Q: How does a nanobody hold a site where greasy helix side chains lie among charged and hydrogen-bonding groups? The target is a PqqD family protein from Lachnospiraceae.

Target sequence: METCRRVKIAVRRHVMYKRRERPYQKIKNDTRTLVLAGDQKSIIILNETAFVIWETCDGLNLRELVKKILELYKLPEEEYQATIENDCQNILTYLAENGLIKEYH

Starting nanobody, numbered sequentially rather than by an antibody scheme: EVKLVESGGGLVQPGGSLRLSCAASGSTFNIDAIGWYRQTPGKQRDLVADIRFRVIKNYGDSVKGRFTISRDNTKNTVYLQMNSLKPEDTAVYYCYGLSVGGREYWGQGTQVTVSS

Co-folded model of the target and the binder:
């Protein structure tokens, strides 16, 4: 268990995220944003959290992204790092599935 | 799918307190904004409070300083502590979740009545 967890962490340190530009429109009087997905046909919706991560992730690995999110919200790393990392990973997966970001090395 | 279940509503006197609970079940890891809306008959639902990124708390102007939202990180449960209740807080309170993809999830609602 310990060894497997350490290997997963090391692998994620080398994965970088590239933000893909997509037409979008923030919904008036709402926290949601409409985005044209990577297939250039589907309209998807991002909540505020997903939009922030999409705006922030370009050129970063997961650890760097988590650090930026913690700084943006003035959250202590010791208490919140694991929670924010898990949420970022889930959101990055959703963004990638919809063609809003790409992983690279 | 996500399921949200509220509890803790009831009748209370002005100046009193209530604590609402919302238990979330199902595939909840995609829900990164969860909280409470309230609705009186004939009006739109108004934001009472939510938690975003599991930790960032937001409140409607009319409840700031009186209501506190919290989340138990070991449970999929969100709480709303309502203090110094006023007759204008009378409403149906709905637990609300917003997925990463913008899909809304609503509980069934719980009635809060503030009256003598």
């Amino acid at each position: 268990m310990e060894t497997c967890r350490r290997v997963k962490i090391a692998v994620r340190r080398h994965v970088m995220y590239k933000r893909r530009e997509r037409p979008y429109q923030k919904i008036k009087n709402d926290t949601r944003t409409l985005v044209l997905a990577g297939d250039q046909k589907s309209i998807i919706i991002l909540n505020e959290t997903a939009f922030v991560i999409w705006e922030t992730c370009d050129g970063l690995n997961l650890r760097e992204l988590v650090k930026k999110i913690l700084e943006l919200y003035k959250l202590p790393e010791e208490e919140y790092q694991a929670t924010i990392e898990n949420d970022c990973q889930n959101i990055l997966t959703y963004l990638a599935e919809n063609g809003l970001i790409k992983e690279y090395h | 799918e996500v399921k949200l279940v509220e509890s803790g509503g009831g009748l209370v006197q002005p100046g009193g307190s209530l604590r609402l609970s919302c238990a979330a079940s199902g595939s909840t890891f995609n829900i990164d904004a969860i909280g409470w809306y309230r609705q009186t008959p004939g009006k739109q639902r108004d934001l009472v409070a939510d938690i975003r990124f599991r930790v960032i708390k937001n409140y409607g102007d009319s409840v700031k300083g009186r209501f506190t939202i919290s989340r138990d990180n070991t449970k999929n449960t969100v709480y709303l502590q309502m203090n110094s209740l006023k007759p204008e807080d009378t409403a149906v309170y709905y637990c609300y979740g917003l997925s990463v993809g913008g899909r809304e999830y609503w509980g069934q609602g719980t009635q809060v009545t503030v009256s003598s």

A: It must cover the nonpolar surface while giving buried polar groups partners. All structures and binding effects here are computed predictions, not measurements. Each variant is compared with the reference, the best design so far.

Q: The binder's Arg54, in CDR2, lies against the target's Thr83 and forms a salt bridge with Asp87. Is R54V worth making?

A: Probably not; binding is predicted to fall. No reliable pose emerges. Valine may give up the salt bridge without offering anything in return.

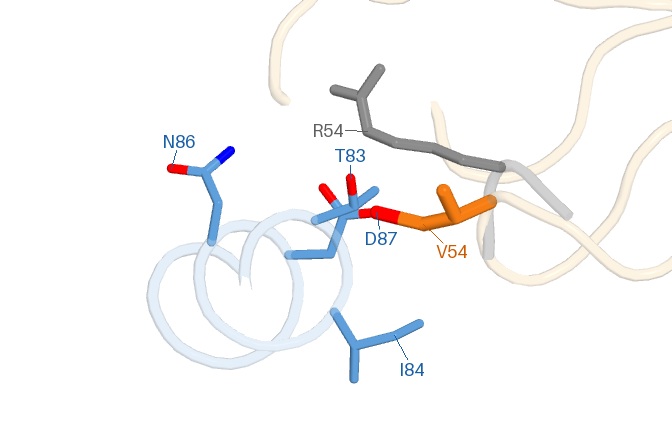
R54V near the target's Thr83 and Asp87, with the old side chain gray, the new one orange and target residues blue. Dashes in these pictures mark polar contacts in a single prediction; the text follows the consensus of the predictions, so the two can differ.

Q: The binder's Val55 rests on the target's Leu75 and Tyr80. What is the expected effect of V55F?

A: It is expected to diminish binding. The placement becomes uncertain, perhaps because the ring is too bulky here.

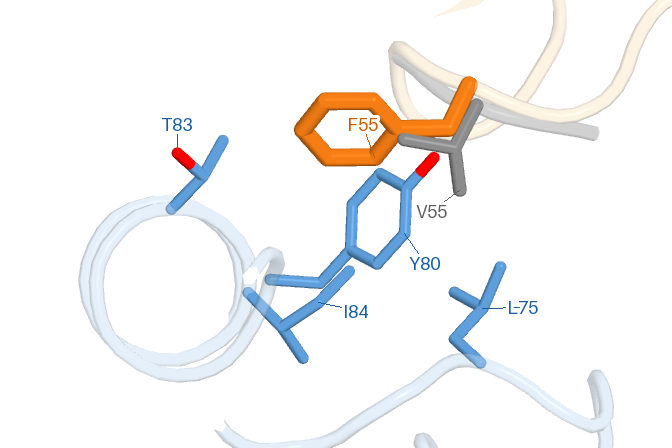
V55F with the target's Leu75 and Tyr80.

Q: In CDR3, the binder's Gly102 hydrogen-bonds through its backbone to the target's Arg32. Characterise the outcome of G102R.

A: Impaired binding is predicted, with no dependable pose. A second positive charge near that arginine, or lost glycine flexibility, could be responsible.

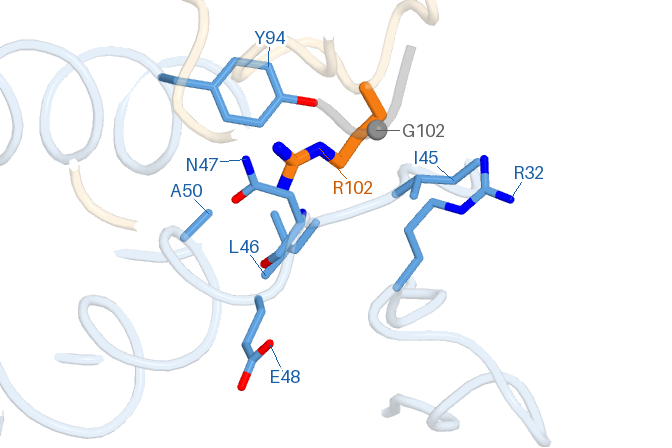
G102R laid onto the earlier pose, with the target's Arg32 and Asn47.

Q: In CDR1, the binder's Asp32 hydrogen-bonds to the target's Asn47 and Thr49, also resting against the latter. Does D32S favour complex formation?

A: It is strongly disfavoured in the prediction, and the pose is unresolved. Serine is shorter and uncharged, so it probably cannot sustain those bonds.

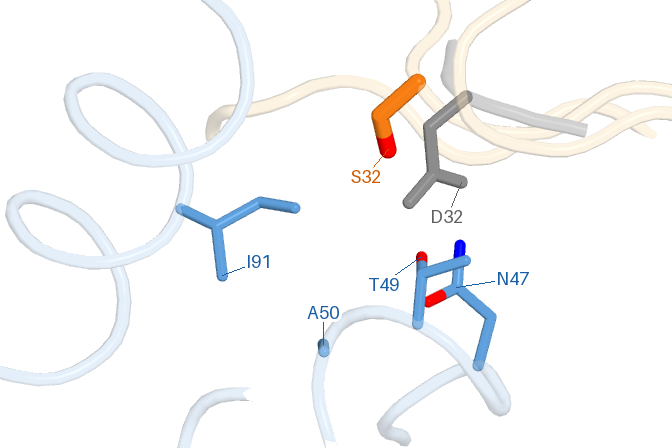
D32S with the target's Asn47 and Thr49.

Q: The binder's Phe53 nestles among the target's Thr49, Ile53, Ile69, Tyr73 and Ile84, while Val55 meets Leu75 and Tyr80. Could F53W/V55T cost some grip?

A: Yes, the predicted grip loosens, and no trustworthy pose remains. A larger ring could crowd the pocket, or a hydroxyl could suit its greasy neighbours poorly; this variant cannot separate them.

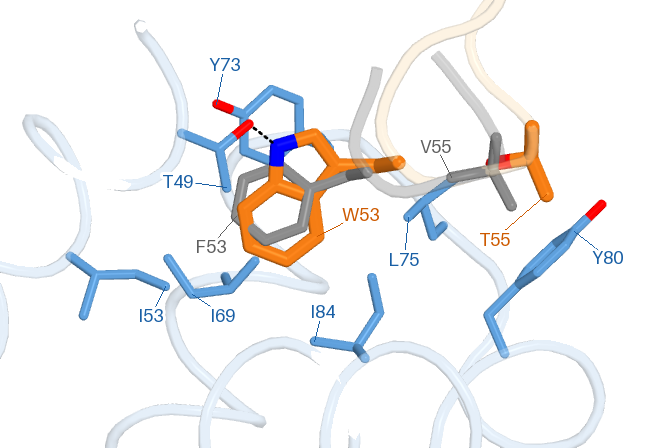
F53W/V55T with the target's Ile53, Ile69, Tyr73, Leu75 and Tyr80.

Q: The binder's Val100 makes a backbone-to-backbone hydrogen bond with the target's Asn47 and touches Ile91 and Tyr94. Is V100I worthwhile?

A: Not for binding; little change is expected, so the reference stays. Isoleucine keeps those contacts and also reaches the target's Asn90, apparently to little benefit.

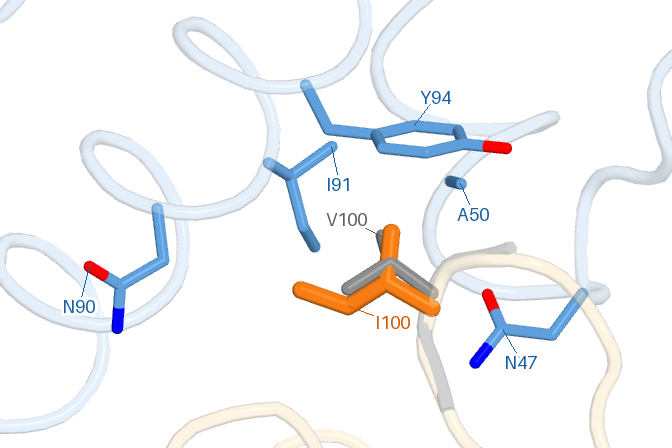
V100I with the target's Asn47, Asn90, Ile91 and Tyr94.

Q: The binder's Phe29, in CDR1, leans on the target's Asn90. What should F29R do?

A: It is expected to enhance binding, and becomes the reference. Arginine only grazes Asn90, and the binder's Asp32 loses its packing against the target's Thr49, so the contacts do not explain the gain.

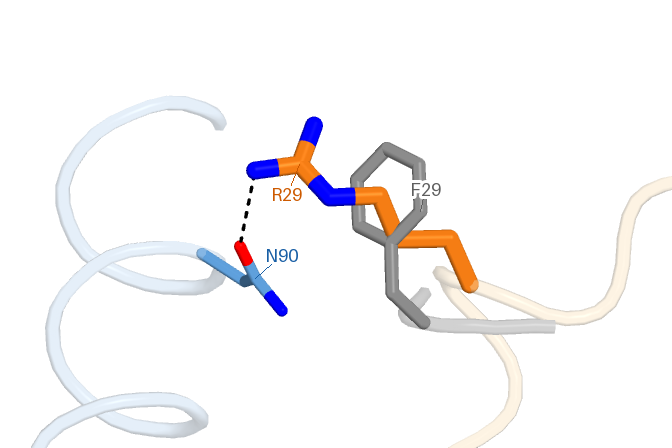
F29R with the target's Asn90.

Q: The binder's Phe53 now touches the target's Asp87, Cys88 and Ile91 as well as its earlier partners. How would you characterise F53W alone?

A: Modelled binding is impaired, with no convincing pose. The larger ring may not fit as this reference presents it.

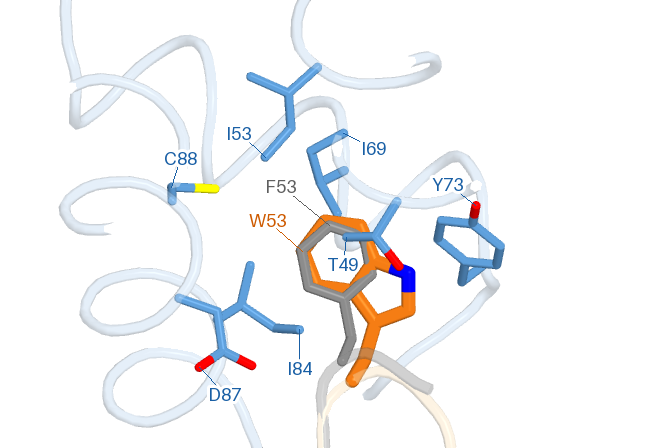
F53W with the target's Ile53, Ile69, Tyr73 and Ile84.

Q: The binder's Leu98, in CDR3, lies against the target's Arg32 and Asn47. Is the complex favoured by L98D?

A: It is predicted to be disfavoured. Aspartate keeps the Asn47 contact but loses Arg32, despite their opposite charges. Leucine's nonpolar contact with that arginine seems more useful than a nearby acid.

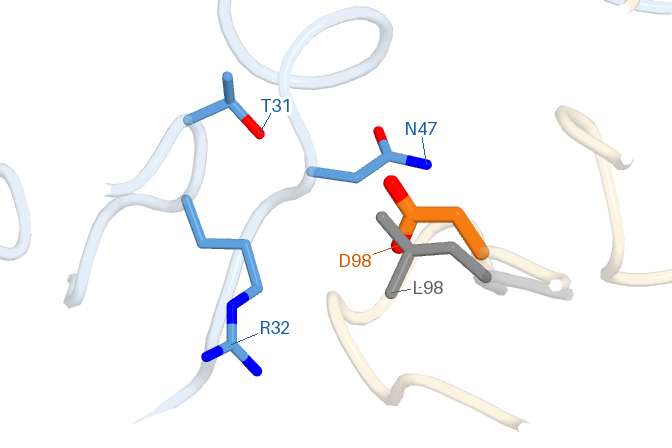
L98D with the target's Arg32 and Asn47.

Q: The binder's Ala33 has no steady target contact, and Phe53 fills its pocket. Could A33P/F53W weaken the grip?

A: No, the predicted grip tightens, and this becomes the reference. Pro33 just brushes the target's Thr31, while Trp53 meets Thr49, Val52, Ile53, Ile69 and Tyr73. The binder's Asn30 gains contact with the target's Ile91. The binder's Asp32 trades its bond to the target's Asn47 for one to Thr49's backbone, though it nears the like-charged Glu48.

F53W alone fared worse against the same reference, so proline makes the difference, perhaps by shaping the binder so that tryptophan fits. Whether proline helps alone is untested.

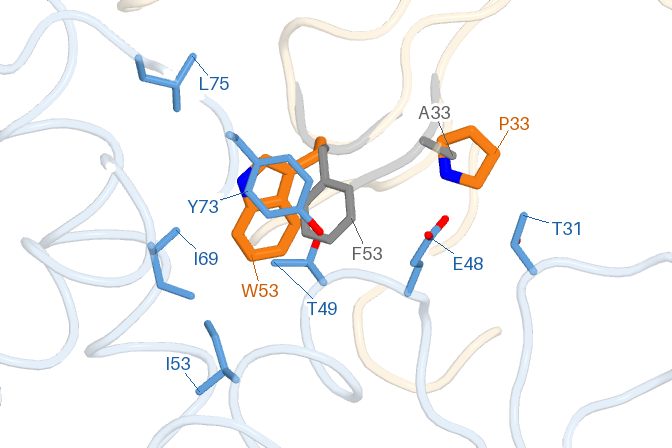
A33P/F53W with the target's Thr31, Ile53, Ile69 and Tyr73, the old binder laid onto the new pose.

Q: The binder's Leu98 now rests only on the target's Arg32. Is L98T worth trying?

A: Probably not; binding is predicted to fall sharply. Threonine loses Arg32 and scarcely reaches the target's Asn47. The pose shifts, adding CDR2 contacts but undoing the new ones made by the binder's Asn30 and Asp32. Leucine's reach may help seat the whole binder.

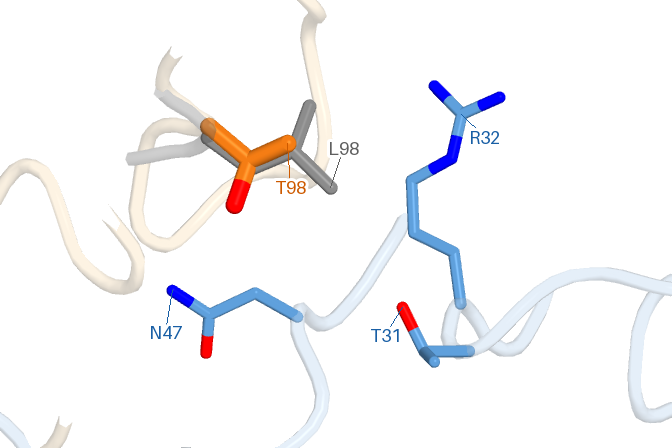
L98T with the target's Arg32 and Asn47.

Q: What effect is expected from V100A, where the binder's valine bonds to the target's Asn47 and touches Ile91 and Tyr94?

A: Essentially none on predicted binding, and the reference stands. Alanine loses Tyr94 but keeps Ile91 and the backbone bond. The binder's Leu98 gains a backbone bond to the target's Asn47, while Gly102 loses its bond to Arg32. With isoleucine also tolerated, the backbone probably matters more here than side-chain size.

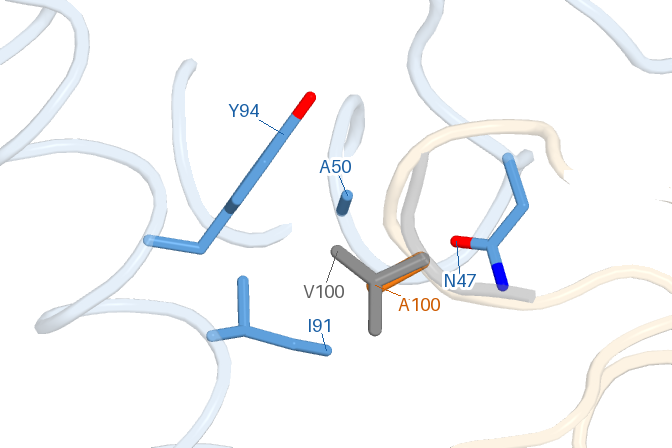
V100A with the target's Asn47, Ile91 and Tyr94.

Q: The binder's Arg29 touches the target's Asn90, and its Glu104 lies against the target's Arg32 in a salt bridge. Characterise R29F/E104D.

A: Binding is predicted to be about unchanged, so neither change is kept. Phenylalanine still meets Asn90, and aspartate keeps the salt bridge without the packing. The changes could offset each other, or arginine's earlier advantage may depend on its surroundings.

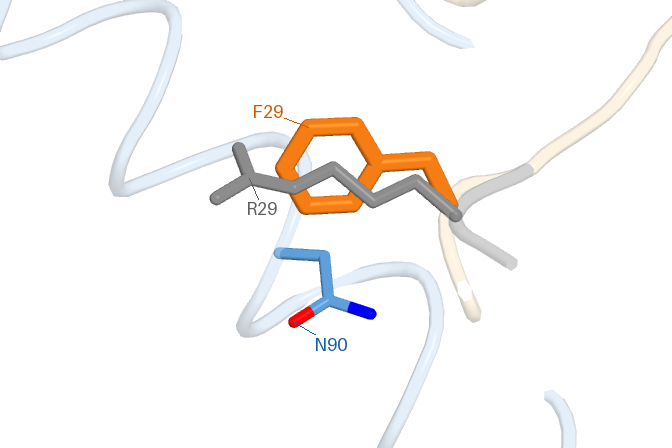
R29F with the target's Asn90.

Q: The binder's Arg54 still touches the target's Thr83 and pairs with Asp87. Is complex formation favoured or disfavoured by R54P?

A: It is strongly favoured in the prediction, making this the reference. Proline gives up the salt bridge and settles against the target's Tyr73 and Leu75, while the binder's Val55 leaves Leu75. The binder's Arg29 and Asn30 gain hydrogen bonds to the target's Asn90, and Asn30 also bonds to Asp87.

Valine here fared worse in the starting design, so nonpolar character alone is an unlikely explanation. Proline may fix a useful loop shape, possibly helped by the intervening changes.

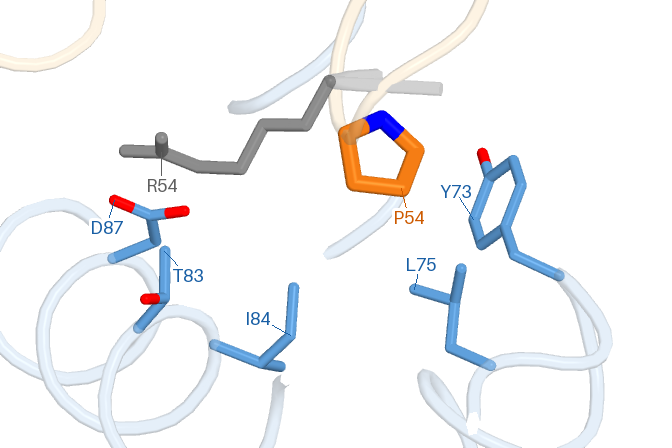
R54P with the target's Tyr73, Leu75, Thr83 and Asp87.

Q: The binder's Ile31 makes only glancing contact with the target's Asn47. Could I31L cost any grip?

A: No, the predicted grip stays much as before, as does the reference. Leucine has no steady target contact. The binder's Leu98 gains a backbone bond to the target's Asn47, and Arg29 loses its bond to Asn90. This position seems peripheral.

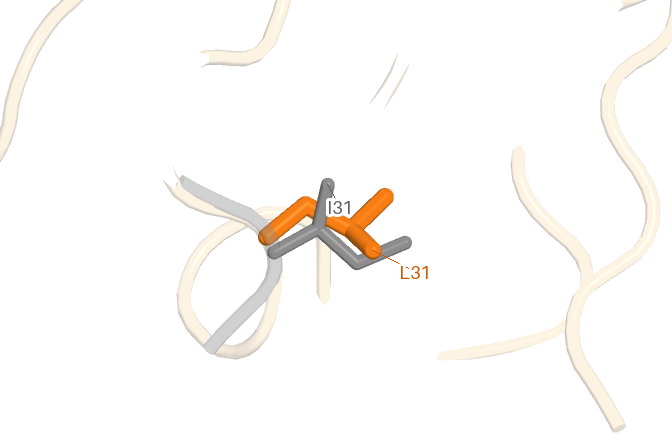
I31L, with no target residue close enough to draw.

Q: The binder's Leu98 rests on the target's Arg32, and Gly101 skims Ile45 and Tyr94. Is L98F/G101V worth making?

A: Probably not; a large loss of binding is predicted. Phe98 keeps Arg32 and bonds through its backbone to Asn47, while Val101 presses on Tyr94. However, the binder's Arg29 and Asn30 lose their bonds to the target's Asn90, and Asn30 its backbone bond to Asn47. Added CDR3 bulk may disturb CDR1, though neither change can be blamed individually.

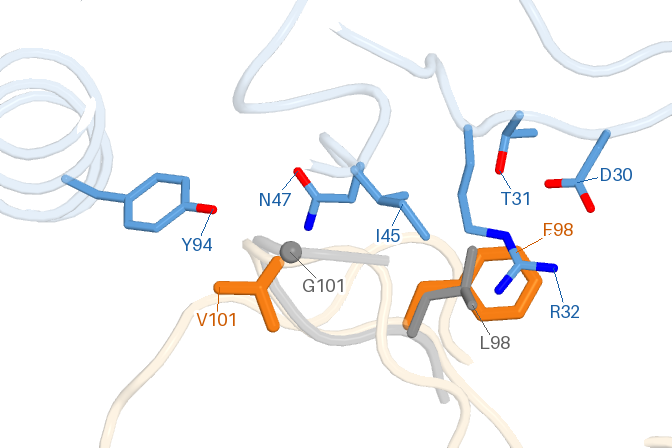
L98F/G101V with the target's Arg32, Ile45, Asn47 and Tyr94.

Q: Which design is best overall?

A: The one carrying F29R/A33P/F53W/R54P. It is predicted to bind far better than the start, with a confidently modelled interface.

Final sequence: EVKLVESGGGLVQPGGSLRLSCAASGSTRNIDPIGWYRQTPGKQRDLVADIRWPVIKNYGDSVKGRFTISRDNTKNTVYLQMNSLKPEDTAVYYCYGLSVGGREYWGQGTQVTVSS

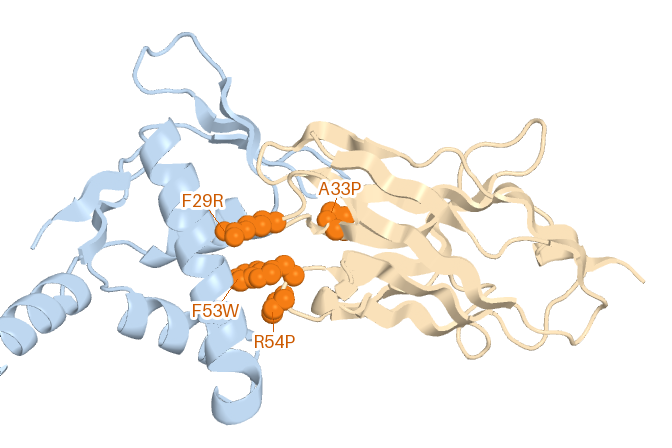
The final complex, with the target pale blue, the binder pale orange and side chains differing from the start as orange spheres.

Q: What does this target want from a binder?

A: The predictions favour an aromatic residue at binder position 53, in the pocket around the target's Ile53, Ile69, Tyr73 and Ile84. Tryptophan, which also hydrogen-bonds to Asp87 in the final design, is favoured only alongside binder Pro33. Beside it, the binder's Pro54, Val55 and Ile56 cover the target's Tyr73, Leu75 and Tyr80 with nonpolar side chains.

The polar surface calls for hydrogen bonds: binder Asp32 to the target's Thr49, binder Arg29 and Asn30 to Asn90, and Asn30 to Asp87. In CDR3, the backbone at 99 and 100 holds the target's Asn47, with alanine, valine or isoleucine tolerated at 100. The target's Arg32 is best met by binder Leu98, Gly102 and an acid at 104.

The predictions argue against serine at binder position 32, valine at 54, phenylalanine at 55, short polar residues at 98, arginine at 102, and enlarging 98 and 101 together.